# Minibinder design against a DNA-binding protein

The binder covers a loop-rich surface of its target, a DNA-binding protein. Glycine-rich loops and a short helix present a mixture of acidic side chains, exposed backbone and small nonpolar patches, beside a more hydrophobic region of leucine, valine, isoleucine and methionine. The 90-residue minibinder meets this surface with several helices and a C-terminal tail.

Target sequence, which may be one domain of the protein: MSLDGFVTGPGPGPENGLGDGGEALHTWALRPDPVDSDVLDETVAATGAVIMGRRLFDIVDGPHGWNDEMGYGAGRAAEPPVLVVTRTPPGHVRLAGRMTFVIDGLASAIAKGAAIAGDRDVVIMGGAQVIRGALDARLVHELRLHLAPVLLGAGTPLFTAAHSRRLRQVHVRASGQATHLTYLVG

Starting binder: SKYIKEFQRMLIKRNIGEDLILLFKKMIKSLKKNKEVTEEDADKVIEKYKDELKKIFNEDELELFKKAVEEDPEYIKSVYIFLQYLFPFF

Computed backbone of the complex, before any changes:
Amino acid sequence: MSLDGFVTGPGPGPENGLGDGGEALHTWALRPDPVDSDVLDETVAATGAVIMGRRLFDIVDGPHGWNDEMGYGAGRAAEPPVLVVTRTPPGHVRLAGRMTFVIDGLASAIAKGAAIAGDRDVVIMGGAQVIRGALDARLVHELRLHLAPVLLGAGTPLFTAAHSRRLRQVHVRASGQATHLTYLVG
Amino acid sequence: SKYIKEFQRMLIKRNIGEDLILLFKKMIKSLKKNKEVTEEDADKVIEKYKDELKKIFNEDELELFKKAVEEDPEYIKSVYIFLQYLFPFF
């Protein structure tokens, strides 16, 4: 996320990635310092199920998205089950053995994910609309944010005015490339 | 797709920053929109940007990239997509 609260720059998509200027958003994960690598290892190892929206699914299931060797966590741990929130399941699924489609809403997907995950985390991977929807429905217990040292000025905001609330900060780690923040959501 | 997977493994092990993503965005923009990428189209774009590619990749890595593109010329449009969607980033 940018310092000014954007998860993409303007014009994100298959030919423009994370939008204009969005190239800096994920440098900490692609070229991790030791602190950043610890954050990635811990997050991926703790993940028991992944929730994603249809737009993100269409990207990772595309011909050059995820593959049978690499997906969530880039080989740092065993691939967790993935639940895709959509009203209309796709006709063709390249990664069919790794995807479960949930057509009855985000709350159902999170509940199914929790049953699968057991003591491990249910991680809402994105996109921003799914995360905002989970915040609106008060289904998020913990926010993990990775602040990149960039101001984008425009793009896809993670938060809106409807998400105004106090948080409890429980953990902070910093590298030269990012600030990793953990908040409890009340 | 043997060479695409091998190239993706190399990219993950290498410390690759935003300079690579910016280069691939330039390369994609020089391709015709809404057309399938032929092997000839991909070869022309790689040749056009060879000096910039050589600043990032050594000879073996560049040869592996060329082999990956030979397997599927459309891969040149989506090389960096793989890198952008491996972790929960927000």

All structures and changes in binding described here are computed from predicted interfaces, and none is measured. Each round makes one or more substitutions in the current lead, the best design up to that point, and is compared with it.

## The tip of the tail

Round 1 makes F90E at the binder's last residue, where the phenylalanine rests against target I131. Predicted binding is far down relative to the current lead, so the starting design stays. The variant has no reliable pose from which to read contacts. A likely reason for the loss is that a carboxylate gives up water on entering hydrophobic surroundings and gets little in return.

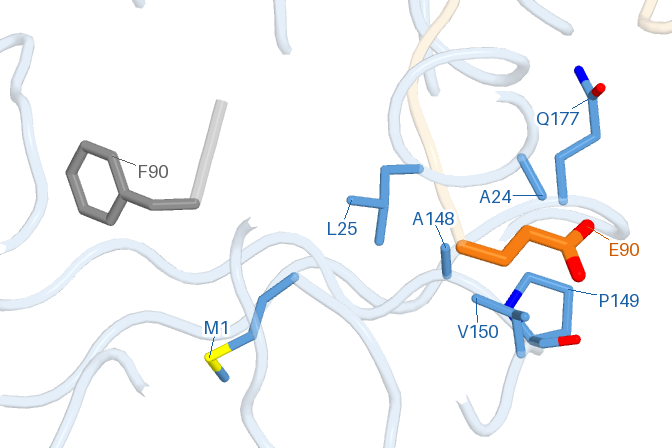
F90E laid onto the earlier design's pose, with the old side chain gray, the new one orange and target residues including M1, A24, L25 and P149 blue. Throughout, dashed lines are the polar contacts of just the one model drawn; a bond that most other predictions lack is treated as absent in the text.

Round 2 pairs R14M with F90V. Binder R14, in helix 1, only grazes target L30, while F90 lies against target I131. The pair is predicted to be affinity-neutral and is not kept. M14 remains as marginal as the arginine, and V90 preserves the I131 contact. Elsewhere, binder I16 and I21 reach target L30 and binder Y80 hydrogen-bonds to target E23, while binder K25 loses its bonds to the backbone of target N16 and G19. A smaller hydrophobic residue seems tolerable at position 90, although the two substitutions could offset each other.

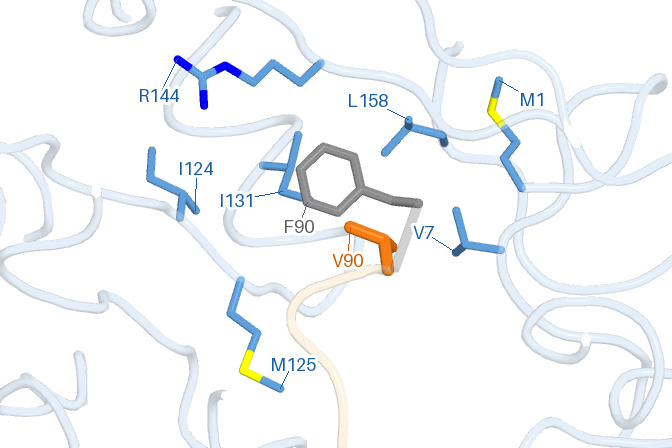
F90V with target V7, M125, I131 and L158.

## The helices facing target H64 to E69

Round 3 makes Y75H in helix 5, replacing a tyrosine that leans on target H64. Computed affinity turns out essentially unchanged, and Y75 stays. H75 has no consistent partner, but binder K77 now meets H64 and forms a salt bridge with target E15, among other shifts. Either the tyrosine contributes little or these new contacts make up for it.

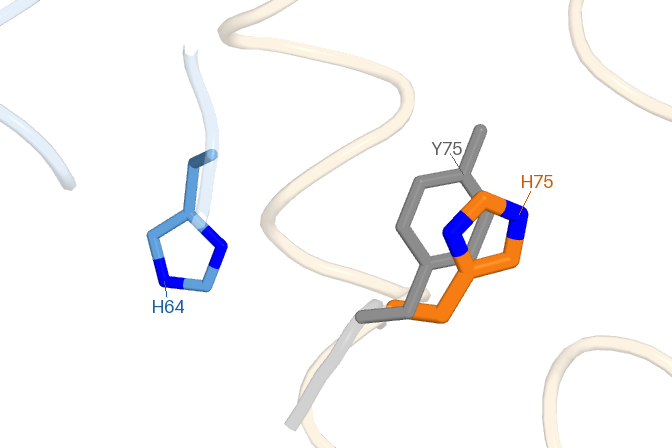
Y75H beside target H64.

Round 4 makes K5L in helix 1, where the lysine forms a salt bridge with target D68. In the model this makes for an equally good binder, and the current lead stands. L5 only brushes target N67 and E69. The salt bridge appears to be worth little, as is common when water competes for both charges.

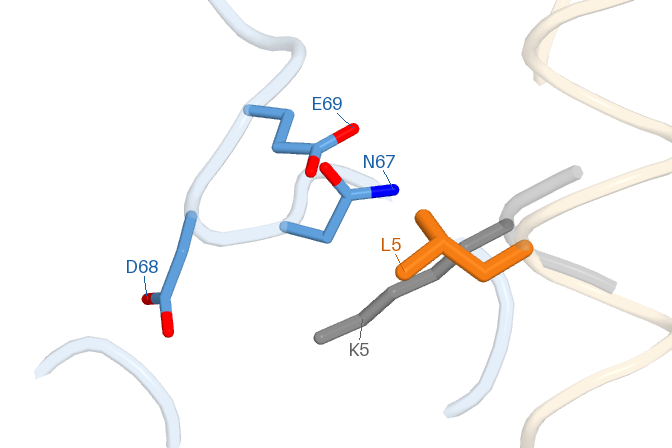
K5L with target N67, D68 and E69.

## The tail and the adjoining end of helix 5

Round 5 combines Y85W and F90Y. Binder Y85 sits against target L56 and I59 and hydrogen-bonds through its backbone to target W66, while F90 contacts target I131. The pair is predicted to render the binder less sticky toward the target and is dropped. No dependable pose emerges. The larger indole may crowd its site, or the added hydroxyl at position 90 may suit nonpolar neighbours poorly, but the two effects cannot be separated.

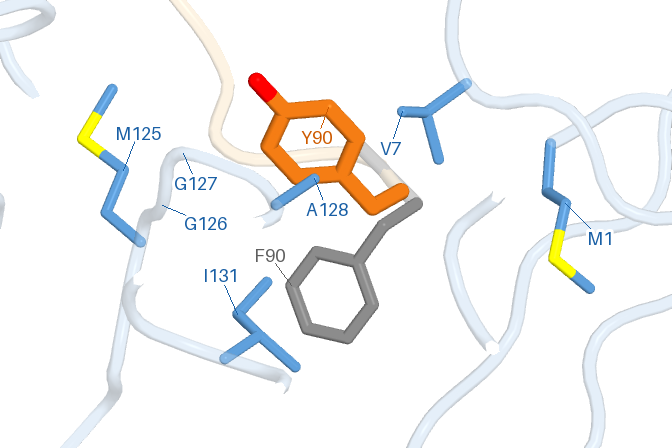
F90Y with target M1, V7, M125 and I131.

Round 6 evaluates L86F. The leucine fits against target G71 and A74, and its backbone hydrogen-bonds to that of target G73. The result is a looser predicted binder than the current lead, so L86 stays. The variant cannot be placed with confidence. Leucine lies close to the target's main chain here, and a rigid ring plausibly cannot fit without disturbing the backbone bond.

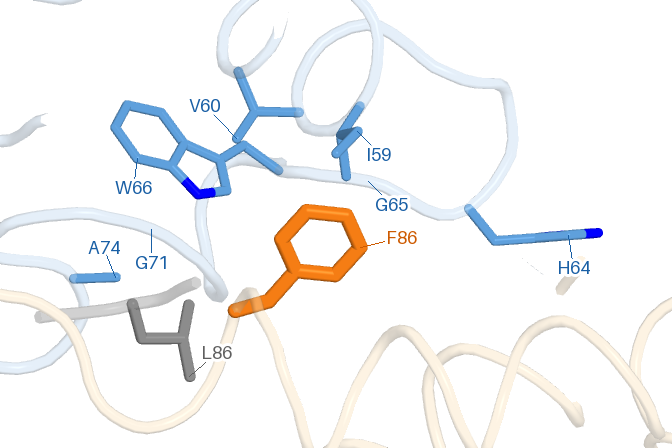
L86F with target I59, V60, W66, G71 and A74.

Round 7 makes Y85N together with L86F, changing both the tyrosine that covers target L56 and I59 and the leucine beside target G71 and A74. Modelled binding falls far below that of the current lead, and neither substitution is kept. The pose is again uncertain. Since the loss exceeds that of L86F alone, Y85N appears to add its own penalty, probably because a short polar amide cannot cover the hydrophobic patch as a ring does.

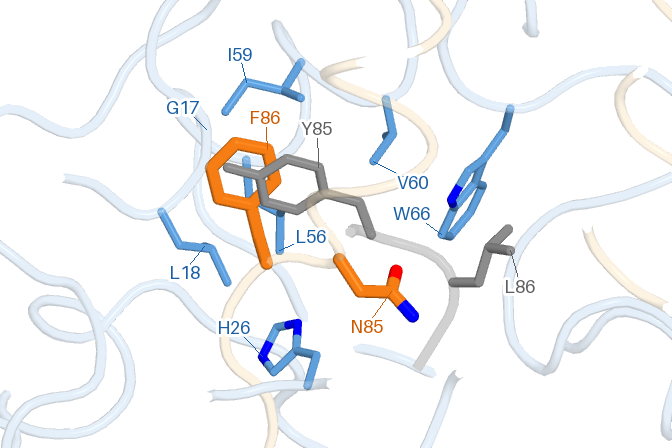
L86F and Y85N laid onto the earlier design's pose, with target G17, L18, L56, I59 and W66.

Round 8 pairs Y80R with L86M. Binder Y80, in helix 5, lies on target G17 and hydrogen-bonds to the backbone of target N16 and G17, while L86 adjoins target G71, G73 and A74. The variant is computed to be affinity-reducing and is set aside. Its contacts cannot be assigned reliably. Both new side chains are more flexible than those they replace and may fit the glycine-rich loops less well, though either could account for the loss.

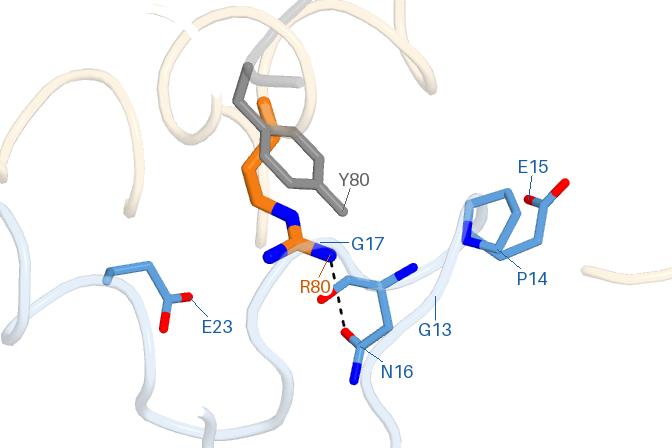
Y80R with target E15, N16, G17 and E23.

## Helix 2 against the target helix

Round 9 makes I21L in helix 2, where the isoleucine contacts target E23. Predicted affinity turns out higher, and the variant becomes the current lead. L21 retains E23 and also reaches target L30. Binder I16 joins it on L30, binder R9 meets target M70 and binder K77 meets target H64, while some hydrogen bonds from binder K25 and D72 disappear. Moving the side-chain branch one carbon outward probably improves the nonpolar fit, and leucine also favors a helix more than isoleucine does. L30 contacts alone are unlikely to be the explanation, since similar ones appear in round 2 without a gain.

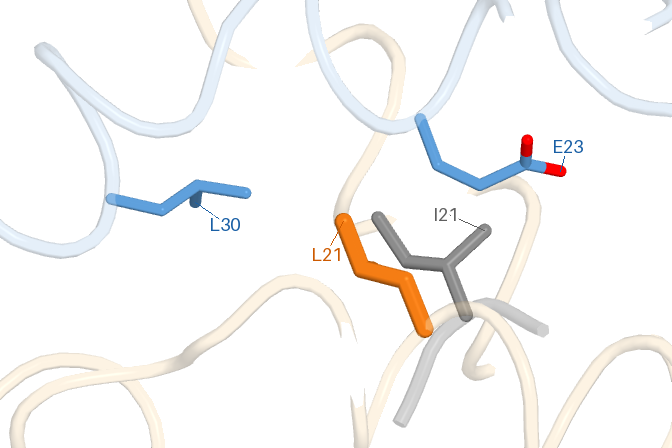
I21L with target E23 and L30.

## The polar edge near target H64 and D68

Round 10 makes E74Q in helix 5, at a glutamate that only skims target H64. The substitution makes for an unchanged binder in the prediction and is not carried forward. Q74 touches H64 just as lightly, and the contact between binder R9 and target M70 lapses. The charge at this peripheral position seems to matter little.

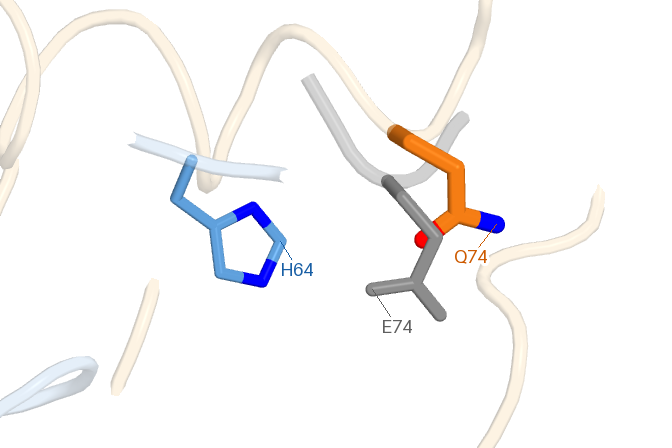
E74Q beside target H64.

Round 11 makes K5N, replacing the lysine that pairs with target D68. This leaves the modelled binder no more or less sticky, and K5 stays. N5 settles against target E69, and binder R9 again leaves target M70. With both leucine and asparagine tolerated, the D68 salt bridge looks dispensable.

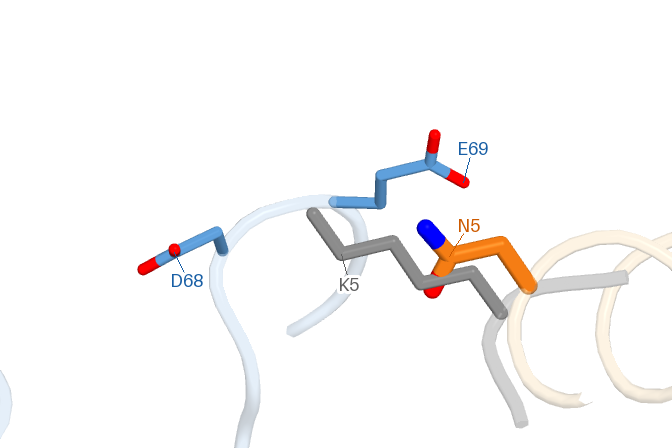
K5N with target D68 and E69.

## The middle of the tail and helix 1

Round 12 evaluates F87Y with F89P. In the current lead, F87 contacts target A29, L30, L40 and A74, and F89 contacts target L18 and H26. The result is predicted to bind more tightly and becomes the current lead, carrying both substitutions along with I21L.

Y87 keeps most of the ring's contacts and adds hydrogen bonds to target R76 and the backbone of target G73. P89 makes only light contact with target M1, V7, L18, H26 and M125, while binder P88 gains target M125 and binder F82 gains target W66. The tyrosine may satisfy polar groups at the edge of a hydrophobic site, and consecutive prolines may hold the tail near its bound shape. Neither substitution is tested alone, so the gain belongs to the pair.

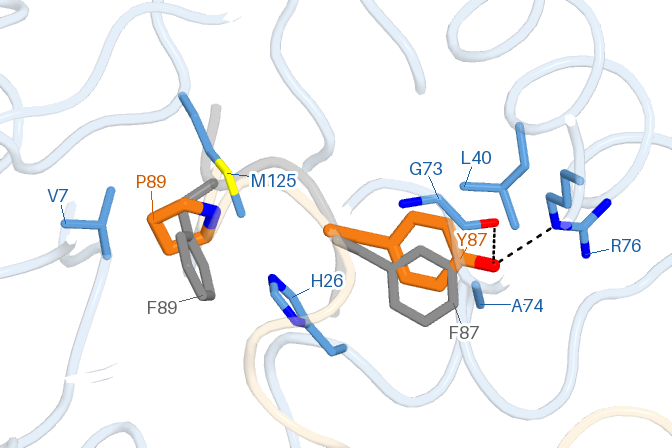
F87Y and F89P with target V7, H26, L40, G73, R76 and M125.

Round 13 combines K5M and P89I. Binder K5 pairs with target D68 and lies against target E69, while P89 sits lightly among target residues including V7, L18 and M125. Predicted binding is sharply down against the current lead, which stands. M5 moves to target N67, I89 contacts target Y72 and H146, and binder K77 and S78 lose interactions with target H64. The earlier tolerance at position 5 points toward P89I without isolating it. A β-branched residue in place of proline may reshape the tail, so that even firmer local contacts come with a poorer overall fit.

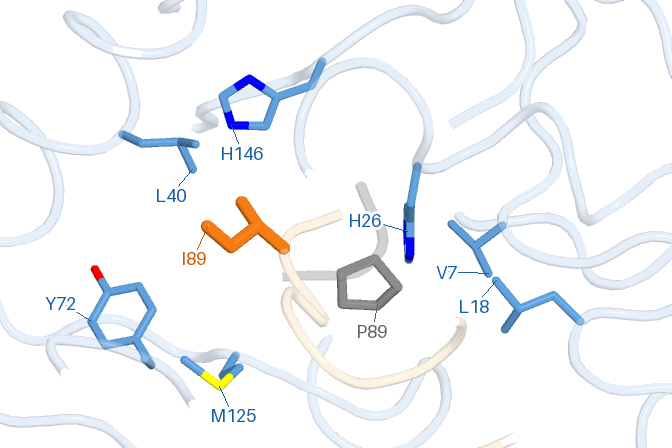
P89I with target V7, L18, H26, Y72, M125 and H146.

## The helical face near target N67, E23 and L30

Round 14 makes Q8Y in helix 1, where the glutamine of the current lead has only glancing contact with target N67 and M70. The change is predicted to be affinity-enhancing and joins the current lead. Y8 itself merely grazes N67, so its own contacts do not explain the gain. Elsewhere, binder E18 regains target E23, binder L83 regains target L30, and binder P89 forms a backbone hydrogen bond with target M1. Binder I16 lets go of L30, and binder K25 loses some contact with E23. The effect may be indirect, through a small change in how the binder sits.

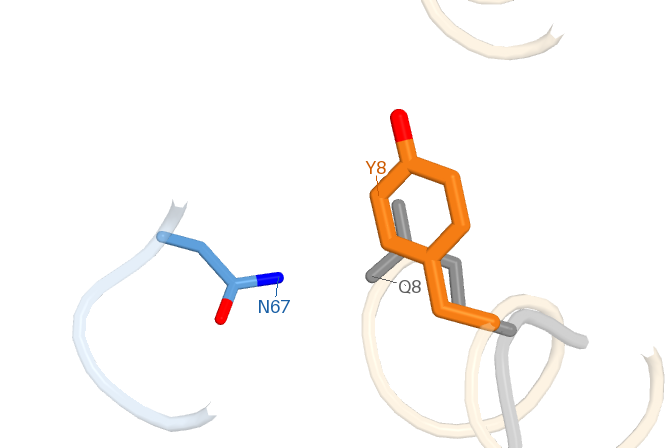
Q8Y beside target N67.

Round 15 pairs E18N with L83V. Binder E18, in helix 2, lies along target E23 and A24, and L83, in helix 5, rests on target L30. Computed affinity turns out lower, and the current lead is retained. N18 only just reaches target E23, A24 and T27, whereas V83 keeps the L30 contact. Binder I16 returns to L30 and binder K77 forms a salt bridge with target E15, evidently without compensating. The shorter side chains may cover the target helix less fully, and both are poorer helix formers, but their separate effects are unknown.

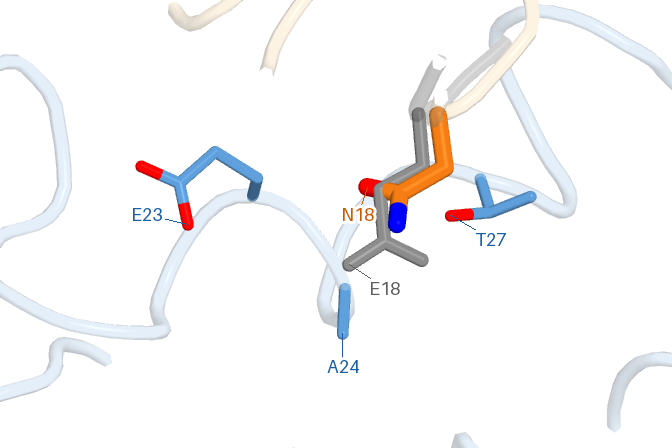
E18N with target E23, A24 and T27.

## The whole interface

The best design is the one from round 14. It carries Q8Y, I21L, F87Y and F89P, has a confidently modelled interface and is predicted to bind far better than the starting design.

Final binder: SKYIKEFYRMLIKRNIGEDLLLLFKKMIKSLKKNKEVTEEDADKVIEKYKDELKKIFNEDELELFKKAVEEDPEYIKSVYIFLQYLYPPF

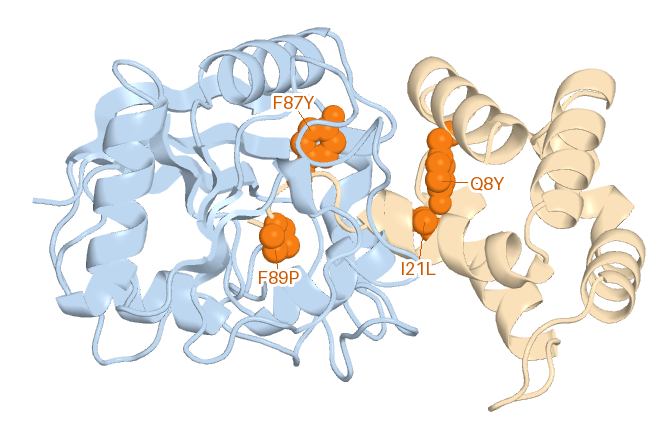
The whole final complex, with the target pale blue, the binder pale orange and the side chains that differ from the start as orange spheres.

The predictions favor a closely fitted, largely hydrophobic tail at binder positions 85 to 90. Tyrosine suits position 85, over target L56 and I59, and leucine suits 86, where the binder's backbone pairs with target G73. Tyrosine at 87, bonding to target G73 and R76, is favored together with proline at 89. Position 90 appears to need a nonpolar side chain, with phenylalanine lying among target V7, M125, I131 and L158.

On the binder's helices, the predictions favor leucine at 21, facing target E23, and tyrosine at 8, though the reason for the latter is unclear. They also support keeping E18, Y80 and L83, on the evidence of paired substitutions only. Positions 5, 74 and 75 accept the single substitutions tried but gain nothing from them.

The clearest things to avoid, according to the model, are a negative charge at 90, a phenyl ring at 86 and, at least alongside that ring, a small polar residue at 85. The pairs Y85W with F90Y, Y80R with L86M, K5M with P89I and E18N with L83V are also disfavored. Overall, predicted binding depends more on nonpolar fit and the shape of the tail than on the charges tested at the edge of the interface.